The target is a DUF2622 domain-containing protein from Morganellaceae.

Target sequence: MSEYLVRVEIYDASIEDYEFLHNAMSGIGMYKSLHIQGLDLKALPDGTYFGASLLTAIALRDRVLAISRPLSSDEPSIFVAQVSDWASCLHSLN

Starting minibinder sequence: SENEWEEIELFAKKLRERGLKLSAFPEMLMKAKSREEAREIVKIFKKIYKEIKEEIEEEVKAAQ

Here is the predicted structure of the unmutated complex.
């Protein structure tokens, strides 16, 4: 089980397309917020996802591409990084 | 602002009621053989998503 940071940029997408993107990303274990140990959820920047997966970075990228490509007028821009350490200064979601 | 985790759990429950896993949409999109097929899959899932979102909104309102 590895932790990943994923950045996805899609082009000319509607509000509905972004909602679809967020829900579909949760289906592969990638979330637009962080849960900080029983306290506050923190919002990741737009187009940024974090989560745990048993997939390799390549396999995860392929799924992100499959999800995002039909939502974008141009080829999506995707970056997937396995992370061993992270820190944040993020806004609360309440 | 809604808690994303609670929204995901409710969404997953509604999908299960329809016989679908939370991963079903990514899995089907991975199997699409063309851009046209992928667009059709997205249209189907957007309809399902809209129905689920409306159901969740009604249940949340009724609970308040």
């Amino acid at each position: 089980m590895s932790e990943y940071l994923v950045r996805v940029e899609i082009y000319d997408a509607s509000i509905e397309d972004y909602e679809f993107l967020h829900n579909a990303m949760s289906g592969i274990g990638m979330y637009k917020s962080l849960h900080i140990q029983g306290l506050d959820l923190k919002a990741l920047p737009d187009g940024t996802y974090f989560g745990a997966s048993l997939l390799t970075a390549i396999a995860l990228r392929d799924r992100v591409l499959a999800i995002s490509r039909p939502l974008s007028s141009d080829e999506p821009s995707i970056f997937v990084a396995q992370v061993s350490d992270w820190a944040s200064c993020l806004h609360s979601l309440n | 602002s809604e808690n994303e985790w609670e929204e995901i759990e409710l969404f997953a429950k509604k999908l299960r009621e329809r016989g679908l896993k939370l991963s079903a949409f990514p899995e089907m999109l991975m199997k699409a053989k063309s851009r046209e097929e992928a667009r059709e899959i997205v249209k189907i899932f957007k309809k399902i998503y809209k129905e689920i979102k409306e159901e969740i909104e009604e249940e949340v309102k009724a609970a308040q």

All structures and changes in binding described here come from computational prediction, not from measurement.

## Trial 1: positions 29 and 38

The binder's Leu29 rests on target Ala66 and Ile67, and its Ala38 on target Pro70. What happens with tryptophan in place of Leu29 and leucine in place of Ala38?

Result: The modelled interaction gets much weaker, and the starting design remains the baseline. No reliable binding arrangement emerges, perhaps because one or both larger side chains crowd the target helix.

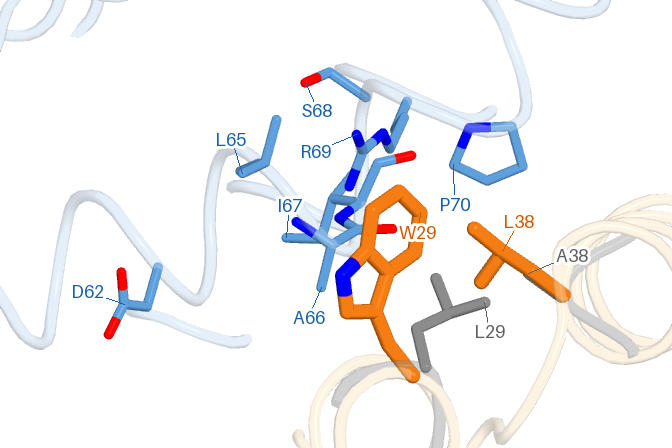
Trp29 and Leu38 overlaid on the baseline pose near target Ala66, Ile67 and Pro70, with old side chains gray, new ones orange and target residues blue. In every panel, a dashed line is a polar contact in that particular model; the text follows the consensus of the predictions, so the two can differ.

## Trial 2: positions 8 and 30

Binder Ile8 touches target Ser26 and Tyr31, while binder Met30 lies against target Asp62, Arg63 and Ala66. How does the design fare with asparagine in place of Ile8 and lysine in place of Met30?

Result: A much weaker modelled interaction follows, and the binder's placement becomes uncertain. Either edit may spoil nonpolar packing.

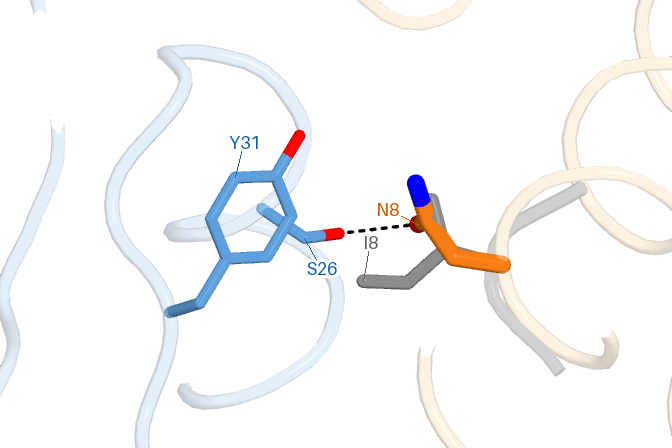
Asparagine in place of Ile8, with target Ser26 and Tyr31.

## Trial 3: positions 11 and 26

Binder Phe11 grazes target Asn23, and binder Pro26 meets target Gly27, Ile28 and Ile67. What comes of histidine in place of Phe11 and tyrosine in place of Pro26?

Result: The modelled interaction gets weaker. His11 still grazes Asn23, and Tyr26 adds packing and a backbone hydrogen bond at target Ala24. However, binder Leu22, Leu29 and Met30 lose some contact. Tyrosine's bulk may displace them, though histidine could also be responsible.

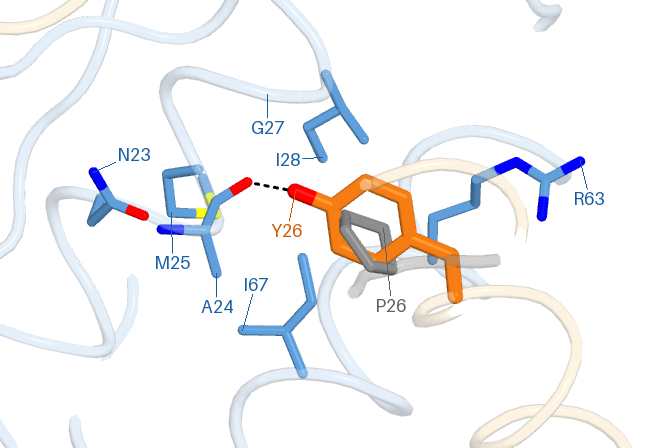
Tyrosine in place of Pro26, with target Ala24, Gly27, Ile28 and Ile67.

## Trial 4: position 11

What does glutamine in place of Phe11 do, given that this first-helix ring only brushes target Asn23?

Result: The modelled interaction is far weaker, with no dependable pose. So faint a contact cannot explain this; the ring may instead support the binder's own fold.

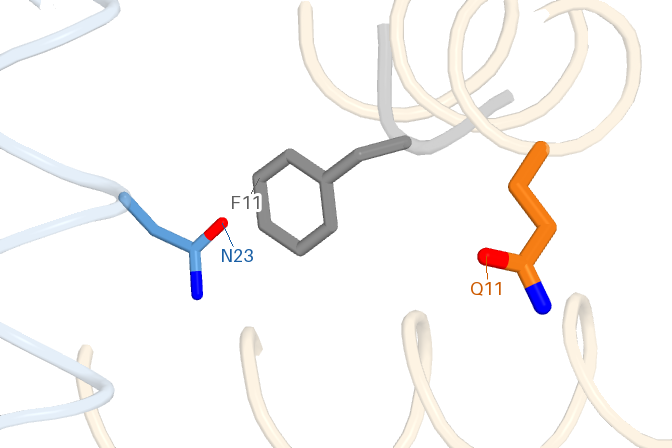
Gln11 overlaid on the baseline pose near target Asn23.

## Trial 5: position 11

And glutamate in place of Phe11, at the same glancing contact with target Asn23?

Result: This too leaves the modelled interaction much weaker and the pose unsettled, suggesting that the position needs a hydrophobic side chain.

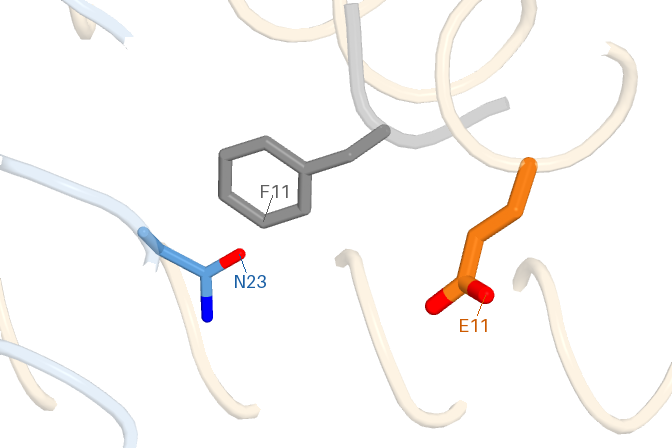
Glu11 overlaid on the baseline pose near target Asn23.

## Trial 6: position 53

Lys53, in the binder's third helix, forms a salt bridge with target Glu19. What follows from histidine in place of Lys53?

Result: The modelled interaction is about the same, and lysine stays. His53 makes no lasting target contact, and binder Glu4 loses its hydrogen bonds to the target backbone. The salt bridge probably adds little, as is common for charge pairs exposed to water.

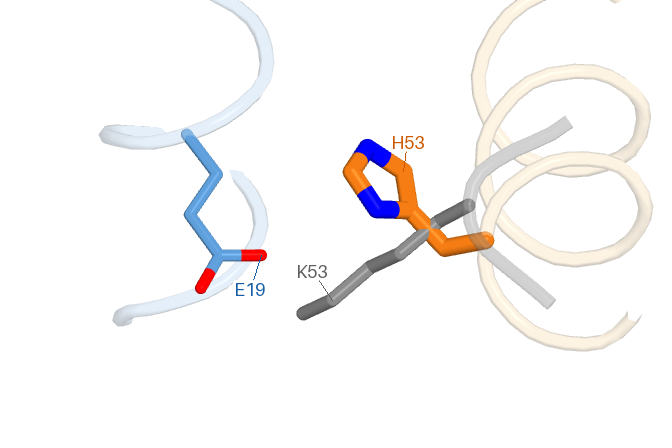
Histidine in place of Lys53, with target Glu19.

## Trial 7: position 49

On the same helix, binder Tyr49 leans against target Phe20 and Asn23. What is the effect of phenylalanine in place of Tyr49?

Result: The modelled interaction gets stronger, and Phe49 joins the baseline. The ring keeps both partners, while binder Arg39 gains packing against target Pro70, and binder Lys46 against target Asp17. Without its hydroxyl, the ring may sit more comfortably beside nonpolar Phe20.

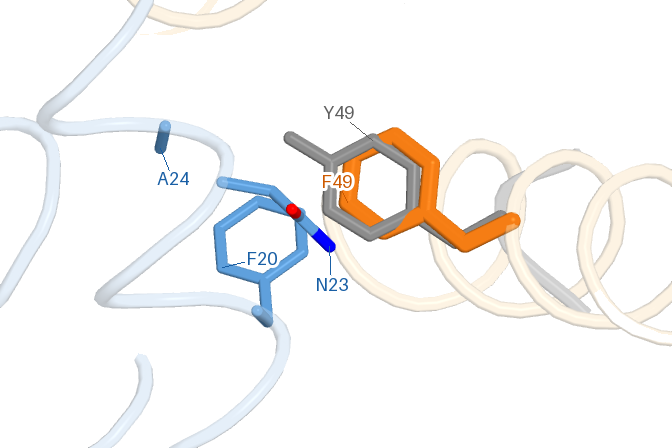
Phenylalanine in place of Tyr49, with target Phe20, Asn23 and Ala24.

## Trial 8: positions 38 and 46

Binder Ala38 touches target Pro70, and binder Lys46 lies along target Glu16, Asp17 and Phe20, forming a salt bridge with Asp17. What about tryptophan in place of Ala38 and arginine in place of Lys46?

Result: The pair makes the modelled interaction much weaker, and no convincing complex is predicted. Arginine preserves the charge, so tryptophan's bulk is the likelier cause, although neither edit is tested alone.

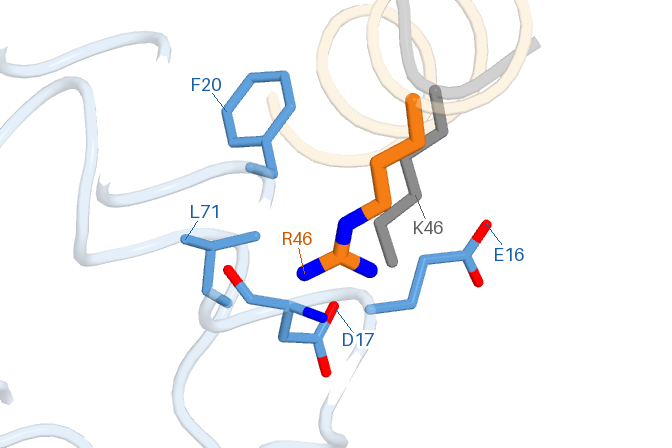
Arg46 overlaid on the baseline pose near target Glu16, Asp17 and Phe20.

## Trial 9: position 5

In the baseline's first helix, Trp5 contacts target Tyr31 and His35. How does phenylalanine in place of Trp5 compare?

Result: A stronger modelled interaction carries Phe5 into the baseline. It keeps both contacts and also reaches target Ser33 and Leu41, so the smaller ring seems to fit better against the target's strands.

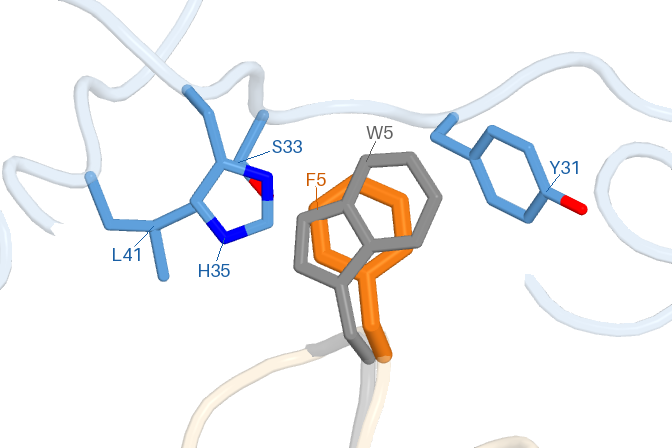
Phenylalanine in place of Trp5, with target Tyr31, Ser33, His35 and Leu41.

## Trial 10: position 3

Asn3, in the binder's opening loop, sits against target Leu41. What happens with leucine in place of Asn3?

Result: The modelled interaction gets far weaker. Leu3 hardly reaches Leu41, binder Glu4 loses its hydrogen bond to the backbone of target Lys32, and binder Phe5 and Pro26 leave target Tyr31 and Gly27, respectively. Asparagine often caps the start of a helix, so it may hold this end in position.

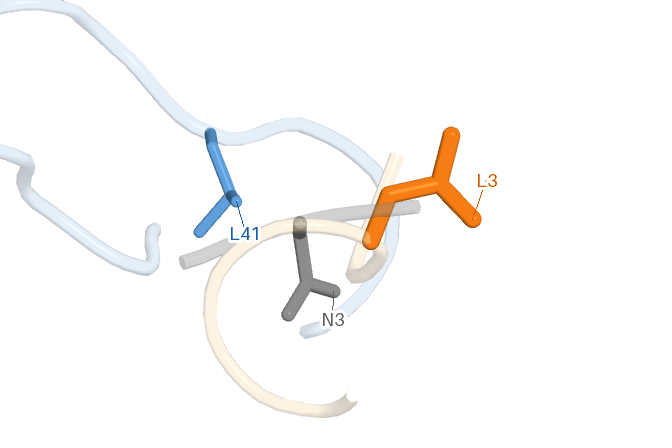
Leucine in place of Asn3, with target Leu41.

## Trial 11: positions 39 and 42

Binder Arg39 now only skims target Pro70, while binder Val42 nestles among target Phe20, Pro70 and Leu71. What do glutamate in place of Arg39 and serine in place of Val42 bring?

Result: They make the modelled interaction weaker. Glu39 has no stable target contact, Ser42 retains only Pro70, and contacts shift elsewhere. Small, polar serine probably covers this hydrophobic patch poorly, though the charge reversal may contribute.

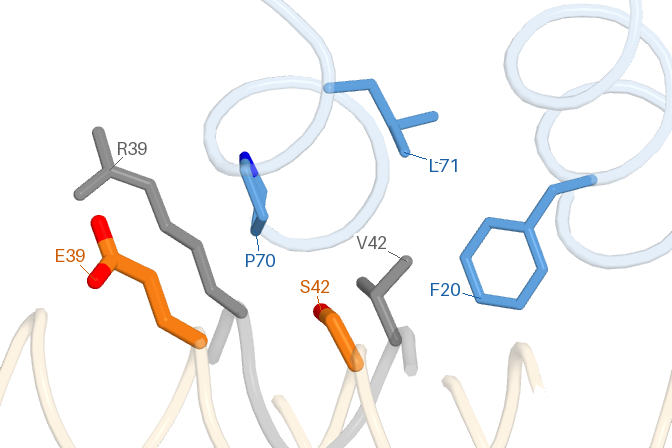
Glu39 and Ser42 with target Phe20, Pro70 and Leu71.

## Trial 12: positions 4 and 35

Binder Glu4 touches target Tyr31 and Lys32 and hydrogen-bonds to Lys32 and Ser33; binder Arg35 bonds to the target backbone at Arg69 and Ser72. What follows from arginine in place of Glu4 and isoleucine in place of Arg35?

Result: The modelled interaction becomes much weaker. Arg4 lies on target Leu41 with its charge near Lys32, and Ile35 rests on target Arg69 and Pro70. Lost hydrogen bonds at both sites and repulsion between positive charges are plausible causes.

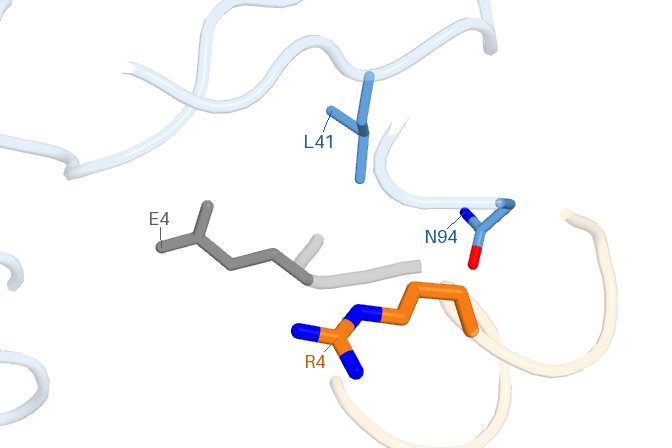
Arginine in place of Glu4, with the old binder overlaid on the new pose near target Leu41 and Asn94.

## Trial 13: positions 26 and 29

In the binder's second helix, Pro26 meets target Gly27, Ile28 and Ile67, and Leu29 meets target Phe20, Ala66 and Ile67. What about alanine in place of Pro26 and glutamine in place of Leu29?

Result: The modelled interaction gets stronger, and both edits enter the baseline. Ala26 touches only Ile67 and Gln29 only Ala66, while binder Phe25 gains Ile67. The mostly reduced contacts do not explain the improvement.

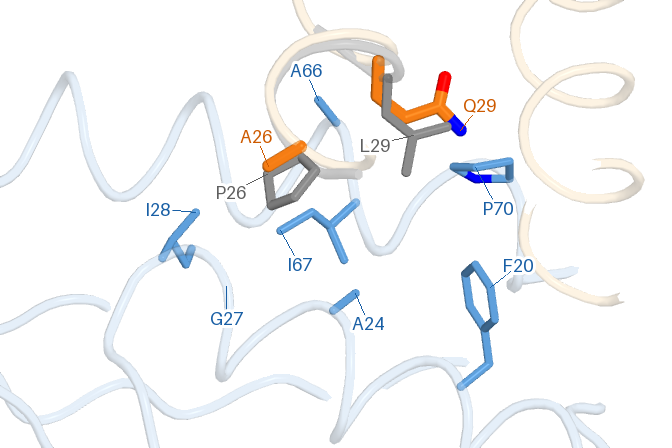
Ala26 and Gln29 with target Phe20, Gly27, Ile28, Ala66 and Ile67.

## Trial 14: positions 11 and 25

Binder Phe11 now rests on target Asn23, and binder Phe25 on target Phe20, Ala24 and Ile67. What comes of isoleucine in place of Phe11 and proline in place of Phe25?

Result: With a stronger modelled interaction, this variant becomes the baseline. Ile11 just brushes Asn23, Pro25 keeps Phe20 and Ala24, and binder Ala38 and Val42 regain target Pro70 and Phe20, respectively. Isoleucine stays hydrophobic and proline may suit the start of the second helix, but their contributions cannot be separated.

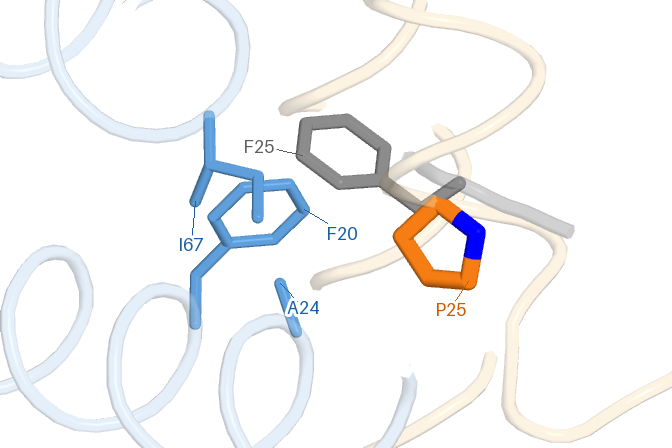
Proline in place of Phe25, with target Phe20, Ala24 and Ile67.

## Trial 15: position 22

The binder's loop residue Leu22 covers target Ser26 and Gly27. How does methionine in place of Leu22 fare?

Result: The modelled interaction is essentially unchanged, so leucine stays. Met22 touches only Gly27, which suggests some tolerance in hydrophobic shape here.

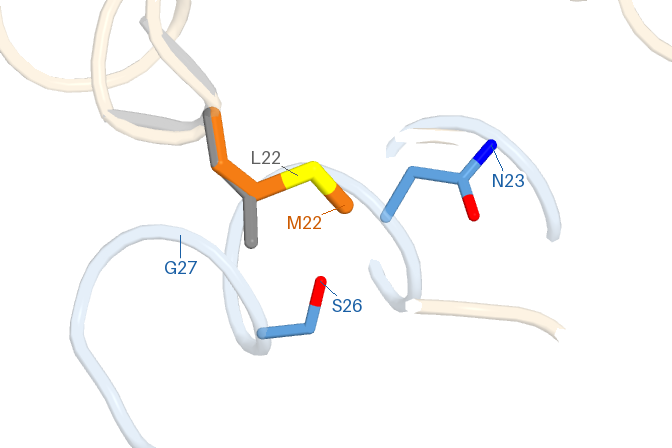
Methionine in place of Leu22, with target Asn23, Ser26 and Gly27.

## Trial 16: position 29

Binder Gln29 sits against target Ala66. What does tyrosine in place of Gln29 do?

Result: It leaves the modelled interaction far weaker, and the binder cannot be placed reliably. Together with the tryptophan variant in trial 1, this suggests too little room for a large ring.

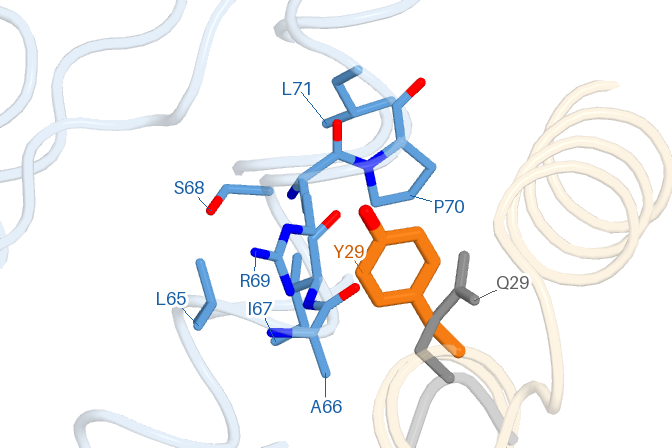
Tyr29 overlaid on the baseline pose near target Ala66, Ile67 and Pro70.

## Trial 17: positions 3 and 4

Binder Asn3 touches target Leu41, and binder Glu4 lies along target Tyr31, Lys32 and Ser33, hydrogen-bonding to the latter two. What happens with aspartate in place of Asn3 and phenylalanine in place of Glu4?

Result: The modelled interaction gets weaker. Asp3 scarcely meets Leu41, and Phe4 keeps the packing but loses the hydrogen bonds. Those bonds probably matter, though aspartate may share the blame.

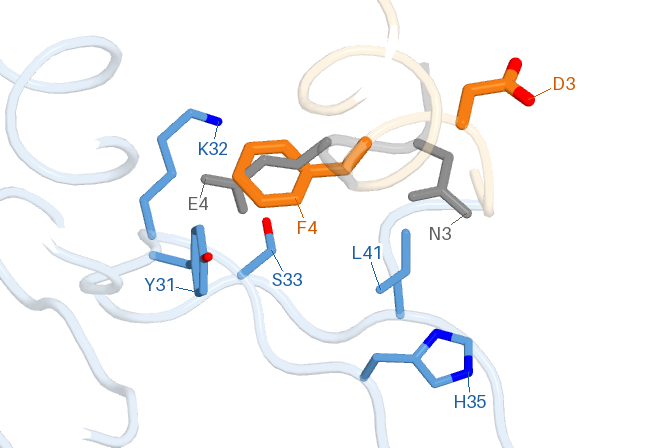
Asp3 and Phe4 with target Tyr31, Lys32, Ser33 and Leu41.

## What does this target want from a binder?

The best design overall comes from trial 14 and carries Phe5, Ile11, Pro25, Ala26, Gln29 and Phe49. Its modelled interaction is much stronger than the starting design's, and its interface is predicted with confidence.

Final sequence: SENEFEEIELIAKKLRERGLKLSAPAEMQMKAKSREEAREIVKIFKKIFKEIKEEIEEEVKAAQ

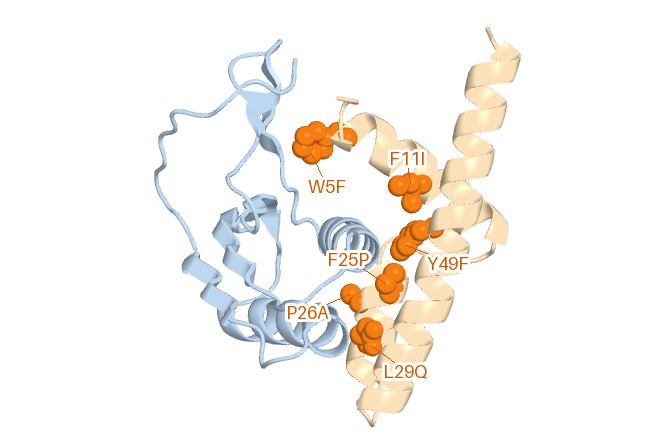
The final complex, with the target pale blue, the binder pale orange and side chains that differ from the start as orange spheres.

Along the target's strands, the predictions favor a binder with asparagine at position 3, a hydrogen-bonding glutamate at 4 and phenylalanine at 5. Around target Phe20, Pro70 and Leu71, they favor nonpolar cover from binder Ala38, Val42, Phe45 and Phe49. In the binder's second helix, Pro25, Ala26 and Gln29 do well together alongside Met30, and position 11 appears to need a hydrophobic side chain despite its slight target contact.

The predictions argue against leucine at binder position 3, polar residues at 11 and large rings at 29. Paired edits also warn, less certainly, against positive charge at 4, bulk at 26 or 38, and polar side chains at 8, 30 or 42.